The target is immunity protein 50 of a polymorphic toxin system, from Bacillales.

Target sequence: MIKNIGLITDELQNFSFADIKCISNFNLSFQKEFNVHSSLLDIDFIIEGNGNGYLVQFRFHNPQSISFESGGLYHQISLNIEDITERGWEKMKFEVEDYEENTLHFFCSEIEILSISETNYVI

Starting binder sequence: GKGATIFVSVTMNFPEPNGDGEEDIDATFNFKRYDDDDDDEVDEAIEEFEEKLEEVQEELEDGDITDNEAMHEMLAIMQEFMKEMEEADN

Backbone model:
Amino acid sequence: MIKNIGLITDELQNFSFADIKCISNFNLSFQKEFNVHSSLLDIDFIIEGNGNGYLVQFRFHNPQSISFESGGLYHQISLNIEDITERGWEKMKFEVEDYEENTLHFFCSEIEILSISETNYVI
Amino acid sequence: GKGATIFVSVTMNFPEPNGDGEEDIDATFNFKRYDDDDDDEVDEAIEEFEEKLEEVQEELEDGDITDNEAMHEMLAIMQEFMKEMEEADN
């Protein structure tokens, strides 16, 4: 279950992952304080809906085995997110991938939406 | 403090595909550390991380690698660092 998905669905009632067209920003971060650590992969996706472009910030918690092949100027993405909890892997609940070109692949423990905003970013 | 306070990140930004601008993939990183001499495994991991990133940065500045190649290397370095930081807690 994607946390705060309502941020998207309140703006785009018929939102589908097929509406995600490209990546505009990719940020992998790590922080540690004492014995507490966290890693985050924040991806800005461009979504088309209702005749508008939207920038949506996704946050993926505890990303693992990240592969990413930048394609240059235009980074088109055909995003698939699968719940893999039944595979029994510790702390890995999702598999995230570009199912057409295999340009992005990773596992993570949690997915949340941080923000949505209208954008002039044109595909 | 009793241990390292670490924040590192690697960022790639993709400009608009239909704009007049050239592609600009920025590989950036930020590093903050609170020194703690009693944590040798963390210190070693930080030193290796800094050396590997400095090498990638020099290659990029010298034109020996592209932004895309630098990003691939920095992602690999970052993931290794994260793994080493997790192991150091054990």

All structures and effects on binding are computed rather than measured, and reflect how a structure prediction model judges the interface.

## Candidate 1

N13T+F14M+E16A+M82E is predicted to harm binding. Binder M14 keeps the side-chain contacts of F14 but loses the backbone hydrogen bond to target Y121. On the binder's second helix, M82 lies against target L28, F30 and S39, whereas E82 retains only F30. A charge probably suits this largely nonpolar patch poorly, though no replacement is tested alone. The starting design remains the current lead.

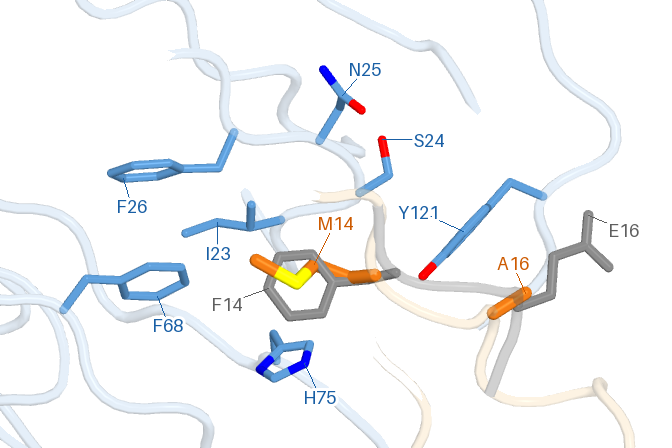
F14M and E16A near target S24, F68, H75 and Y121, with old side chains gray, new ones orange and target residues blue. Here and below, any dashes link polar atoms that lie close in one sampled model; the text counts only contacts that most of the models share.

## Candidate 2

Carrying E16V+Q79Y, the binder is predicted to be weaker than the current lead. Its V16 reaches target C22, S24 and I46, and Y79 preserves the hydrogen bond to target I66. However, binder F14 and P15 lose their backbone bonds to target Y121, which may outweigh the added nonpolar contact.

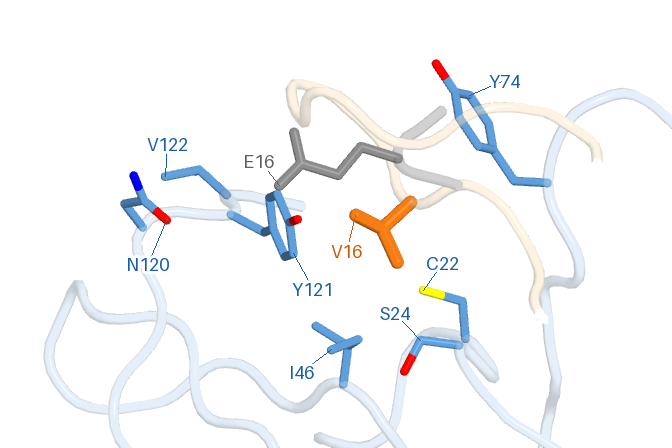
E16V with target C22, S24, I46 and Y121.

## Candidate 3

The D35N+E86I variant looks neither better nor worse in the prediction, and is not retained. Binder position 35 lies away from the interface. Binder I86 adds target F30 to its contact with H37, but binder F81 loses F30, so the changes may cancel.

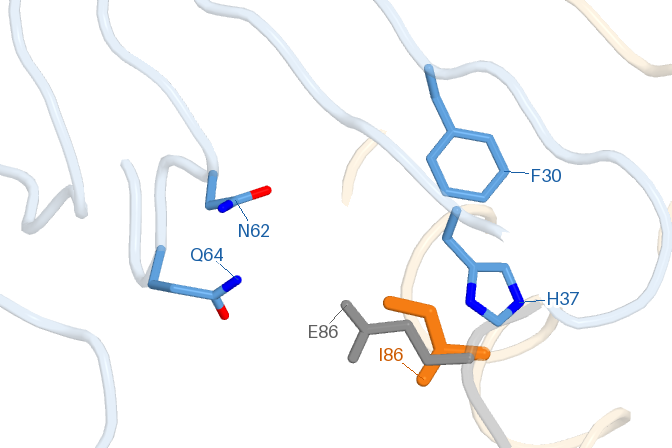
E86I with target F30 and H37.

## Candidate 4

With G3A+T5K, predicted binding is about the same, and the current lead stands. Binder A3 settles against target F34, while K5, like the threonine before it, only grazes target K32 and E33. These side chains at the binder's N-terminus appear to contribute little.

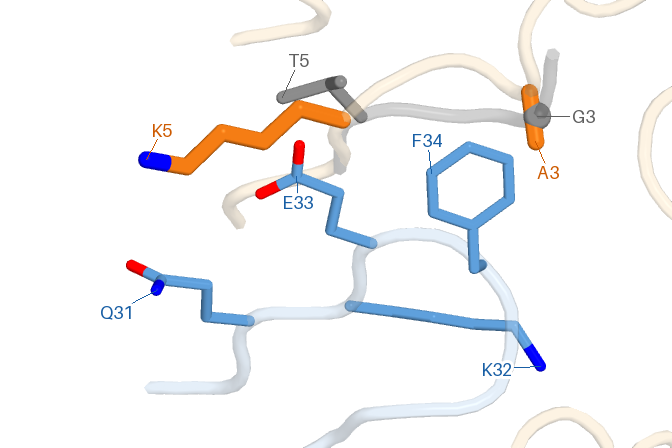
G3A and T5K with target Q31, K32, E33 and F34.

## Candidate 5

T11N+A88G is computed to be inconsequential for binding and is set aside. On the binder's first strand, T11 hydrogen-bonds to target N27; N11 bonds to target N25 instead and still touches N27. One polar partner seems to substitute for another. Binder A88 has only a marginal contact with target K32 to lose.

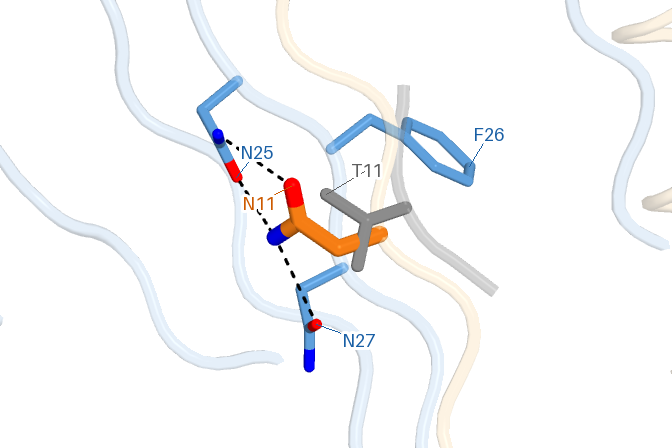
T11N with target N25, F26 and N27.

## Candidate 6

The binder carrying F14L+I25T+N68E+M82L is expected to be weaker than the current lead. Its L14 and L82 keep their predecessors' side-chain partners, and E68 gains a hydrogen bond to target G72. As in candidate 1, however, removing binder F14 coincides with lost backbone bonding to target Y121. The aromatic ring may help position the end of the binder strand.

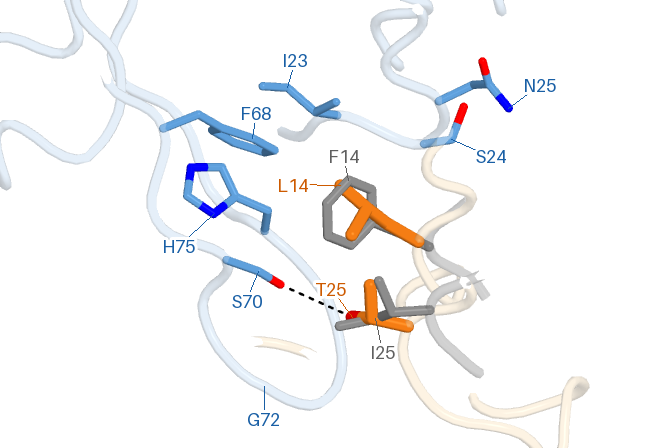
F14L and I25T with target I23, F68, S70, G72 and H75.

## Candidate 7

In the model, P17R+E23N+M85F+E86M looks level with the current lead, which stays. Binder R17 gives up the proline's contact with target Y121 but hydrogen-bonds to target Y74 and the V122 backbone. Binder N23 remains peripheral, while F85 and M86 keep target F30 and H37, respectively. The added hydrogen bonds bring no evident net benefit.

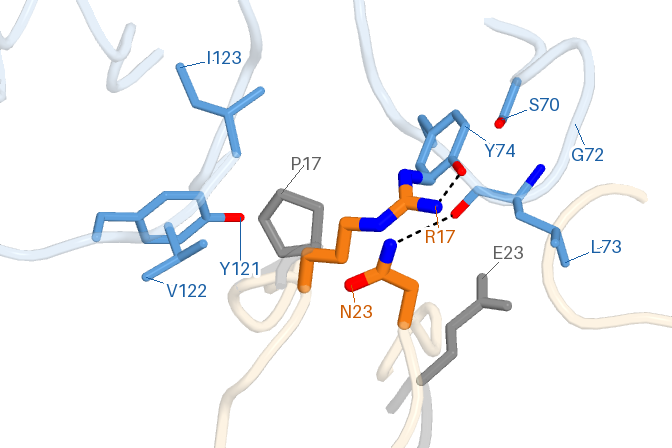
P17R and E23N with target L73, Y74, V122 and I123.

## Candidate 8

V8A+L75I is predicted to bind the target better. Binder L75 touches target F26, whereas I75 also reaches I66 and F68, suggesting that its branched shape fits this hydrophobic patch more fully. Binder A8 gives up side-chain contact with target F30 but keeps the backbone bond that pairs the strands. Either replacement may contribute, and both pass into the new lead.

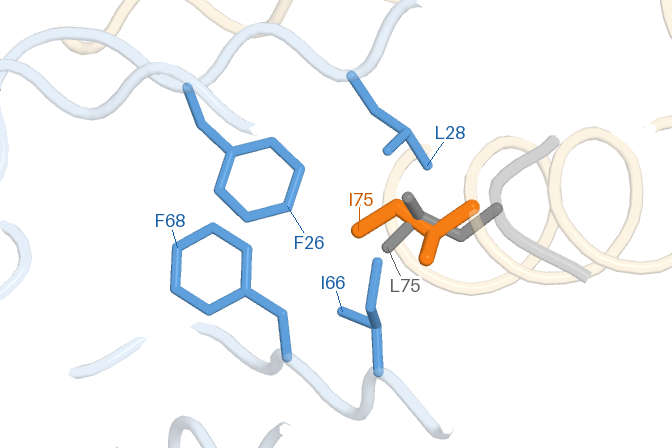
L75I with target F26, L28, I66 and F68.

## Candidate 9

For predicted binding, K2G+F7L is harmful. Binder F7 rests on target S29, but L7 moves to F30 and K32 and forms a backbone bond with F30. Binder I6 meanwhile loses both its backbone bond and its side-chain contact with target K32. This suggests that the start of the strand slips out of alignment. Binder G2 loses only a faint contact.

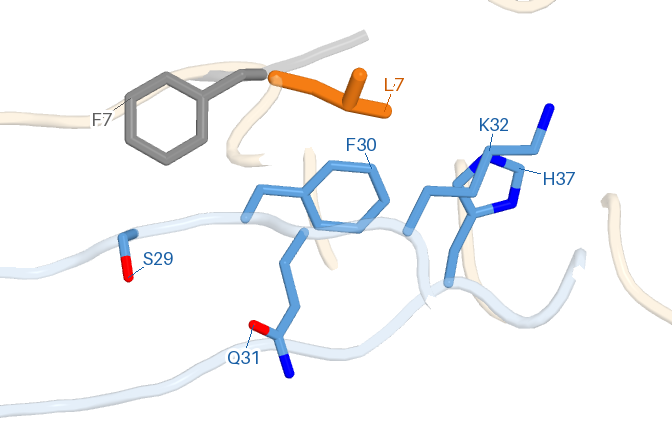
F7L with target S29, F30, Q31 and K32.

## Candidate 10

Carrying A8V+E86L, the binder is expected to be weaker than the current lead. Its V8 regains contact with target F30, and L86 still touches target H37, so the contacts do not explain the decline. Since earlier candidates tolerate nonpolar residues at binder position 86, the result tentatively favors alanine at position 8.

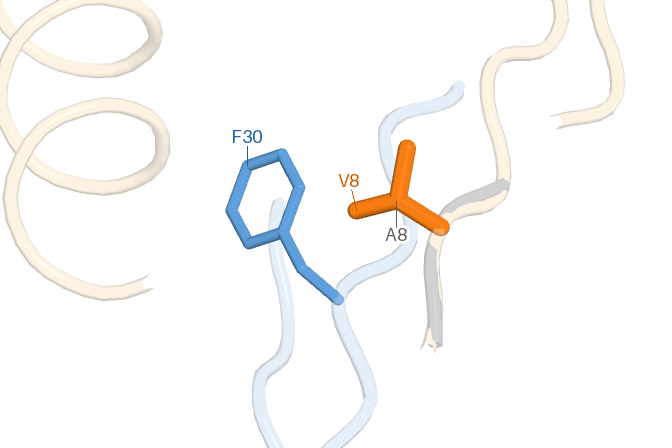
A8V with target F30.

## Candidate 11

The modelled N13H+F81M variant looks like a worse binder. Both new side chains gain contact: binder H13 hydrogen-bonds to the target S24 backbone, and M81 meets target F30. Elsewhere, binder I6, N68 and M78 lose contact with target K32, S70 and F30, respectively. The local gains may come at the expense of the wider fit.

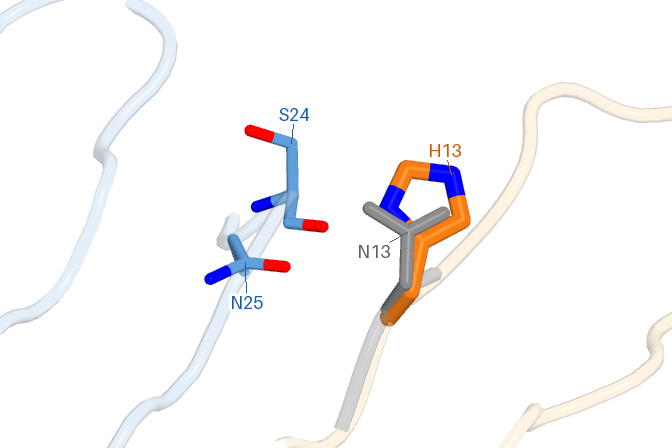
N13H with target S24 and N25.

## Candidate 12

With G3Q+F7G+P17F+E23S, predicted binding is worse. Binder Q3 gains target F34, and F17 trades target L73 for a backbone bond to V122, while S23 stays marginal. Binder G7 loses the contact with target S29. Glycine also favors strand structure poorly, making it a plausible, though unproven, cause.

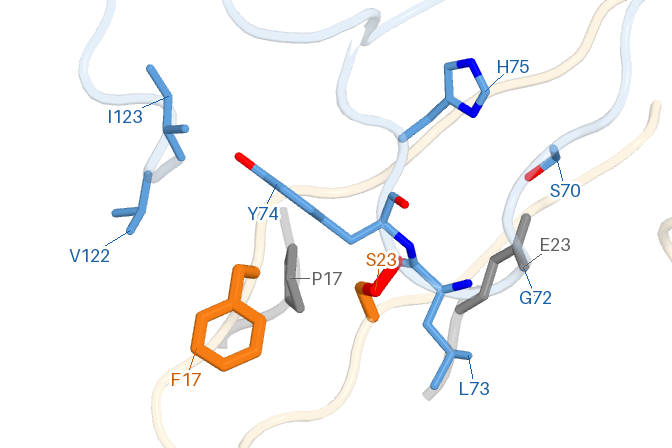
P17F and E23S with target L73, Y74 and V122.

## Candidate 13

I6P+E16L+Q79L+D89F is predicted to be very harmful. Proline has no backbone NH, and binder P6 loses the strand pairing with target K32. Binder F89 cannot keep the aspartate's salt bridge to that lysine. Binder L16 and L79 also lose hydrogen bonds to the backbones of target V122 and I66. The decline probably reflects polar anchors failing across the interface.

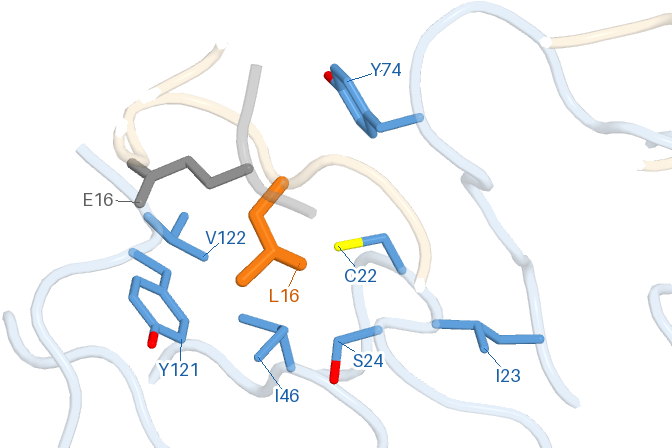
E16L with target S24, I46, Y121 and V122.

## Candidate 14

Carrying A8L+P15L+E16A+D89T, the binder is computed to be far weaker than the current lead. Its T89 still touches target K32 but cannot form a salt bridge, and A16 loses the hydrogen bond to target V122. Binder L15 makes no stable contact, and L8 adds bulk without a new partner. Again, the lost polar interactions are plausible contributors.

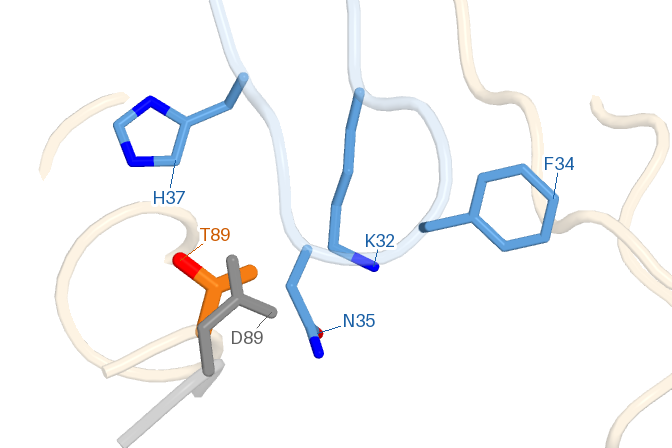
D89T with target K32, F34, N35 and H37.

## Candidate 15

The M71E+M78T variant looks far worse in the prediction. Binder M71 spans target F68, E69 and S70, whereas E71 offers only a hydrogen bond to S70 and brings a negative charge near target E69. Binder T78 keeps target L28 but loses S29 and F30. This face of the helix appears to need long, nonpolar side chains.

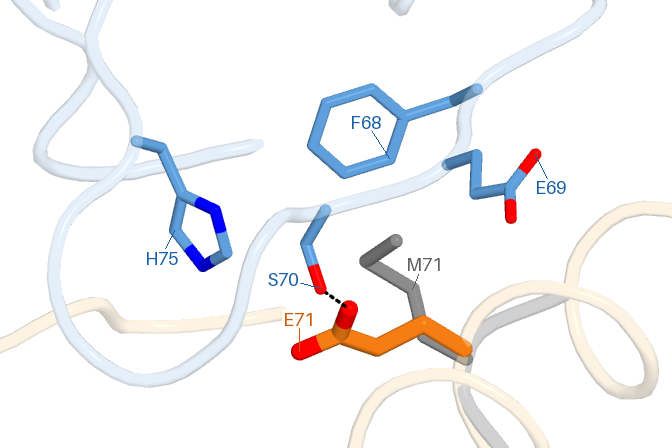
M71E with target F68, E69, S70 and H75.

## Candidate 16

I6E+F7D+F14L+V42D is computed to bind far worse. With acidic residues at positions 6 and 7, the binder strand loses its hold on target K32 and S29, and the salt bridge from binder D89 also disappears. Binder L14 again lacks the backbone bond to target Y121. D42 makes no lasting target contact, but its charge might disturb the binder's first helix.

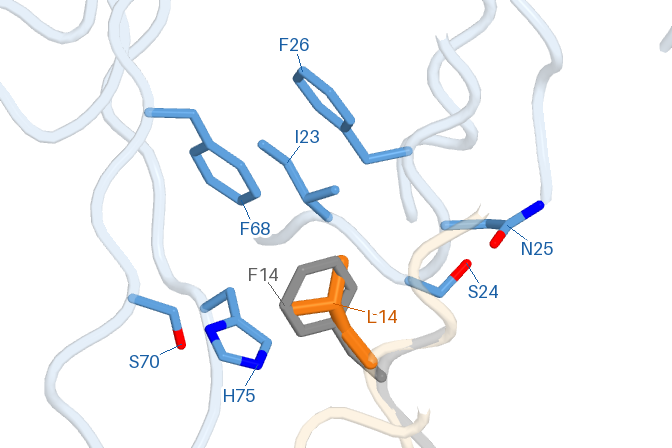
F14L with target I23, S24, F68 and H75.

## Candidate 17

M12F+E22R+E23Q+N68D is predicted to benefit binding. Binder E23 only skims the target, whereas Q23 pairs with the target L73 backbone, lies against Y74, and hydrogen-bonds to H75 and Y121. Its neutral amide can both donate and accept hydrogen bonds, which may suit this site. Binder F12 keeps target F26, R22 grazes L73, and D68 touches S70 but loses a hydrogen bond. Q23 is the likeliest contributor, although it is not isolated. All four replacements enter the new lead.

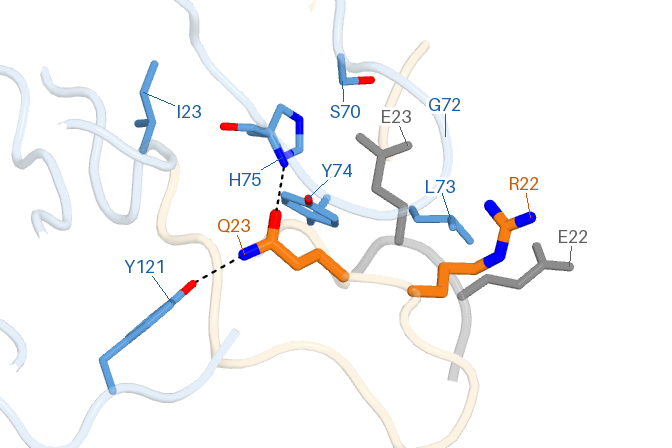
E22R and E23Q with target L73, Y74, H75 and Y121.

## Candidate 18

Carrying F12M+E16I+D68N+E86H, the binder is expected to be no different in strength, and the current lead stays. The pose shifts: binder M12 leaves target F26 for F68, I16 loses the hydrogen bond to target V122, and binder I6 and A8 lose their strand pairing. New hydrogen bonds from binder N68 to target S70 and from H86 to target H37 may compensate. Reverting positions 12 and 68 without a net cost is consistent with a role for binder Q23, though the shift clouds the comparison.

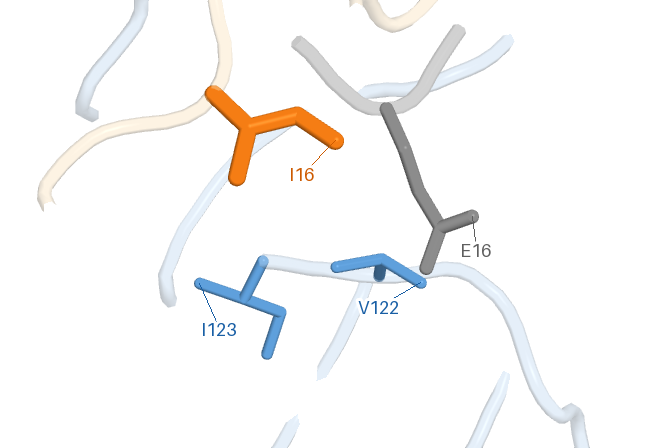
E16I with target V122 and I123, the old binder overlaid on the new pose.

## Candidate 19

The F7P+F12L+P15H+I25K variant looks far worse than the current lead in the model. Binder P7 loses target S29 and puts a proline within the pairing strand, while H15 loses the backbone bond to target Y121. Binder K25 trades contact with target H75 for a hydrogen bond to S70. L12 keeps target F26 and adds F68, so the disturbed ends of the strand are the likelier cause.

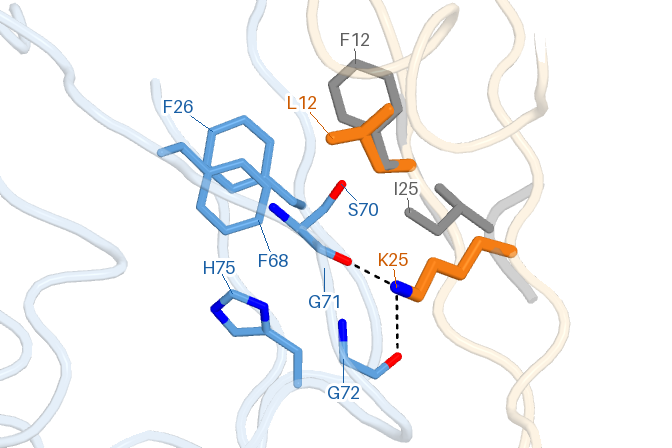
F12L and I25K with target F26, F68, S70 and H75.

## The resulting design and the target's preferences

Candidate 17 is the best design overall, carrying V8A+M12F+E22R+E23Q+N68D+L75I. Its modelled interface is confident, and it is predicted to bind far better than the starting design.

Final binder sequence: GKGATIFASVTFNFPEPNGDGRQDIDATFNFKRYDDDDDDEVDEAIEEFEEKLEEVQEELEDGDITDDEAMHEMIAIMQEFMKEMEEADN

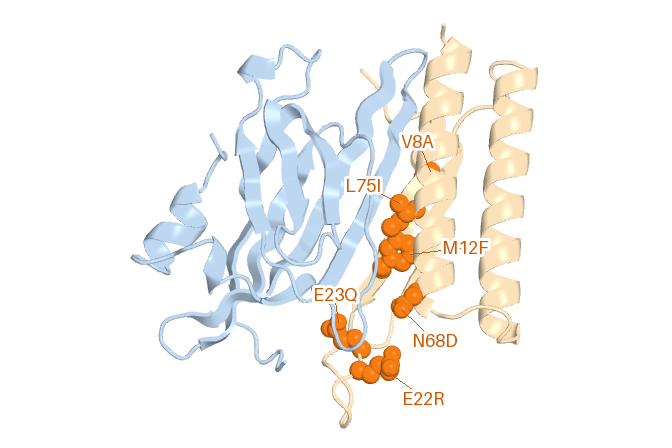
The final complex, with the target pale blue, the binder pale orange and side chains that differ from the start shown as orange spheres.

The predictions favor a binder whose strand, at positions 5 to 14, pairs with the target strand from K32 to S24. Along it, they favor binder I6 against target K32, F7 over S29, a small residue at position 8, and polar side chains at 11 and 13 facing target N27 and N25. Binder F14 sits among target I23, F26, F68 and H75. Every candidate that replaces F7 or F14 fares worse, although always alongside other changes.

On the binder helix, the predictions favor nonpolar M71, I75, M78 and M82 covering target F26, L28, F30, I66 and F68. Polar anchors surround this patch: binder Q79 at the target I66 backbone, D89 at target K32, and Q23 at target L73, H75 and Y121. Binder P15 and E16 add bonds to target Y121 and V122, though the latter can be lost without net cost in a shifted pose. Binder positions 11 and 86 appear comparatively tolerant.

The predictions disfavor proline, glycine or acidic residues at binder positions 6 and 7, charged or short polar residues on the hydrophobic helix face, and removal of the salt bridge to target K32. Extra contacts alone are no guarantee of improvement, particularly when existing backbone hydrogen bonds are lost in exchange.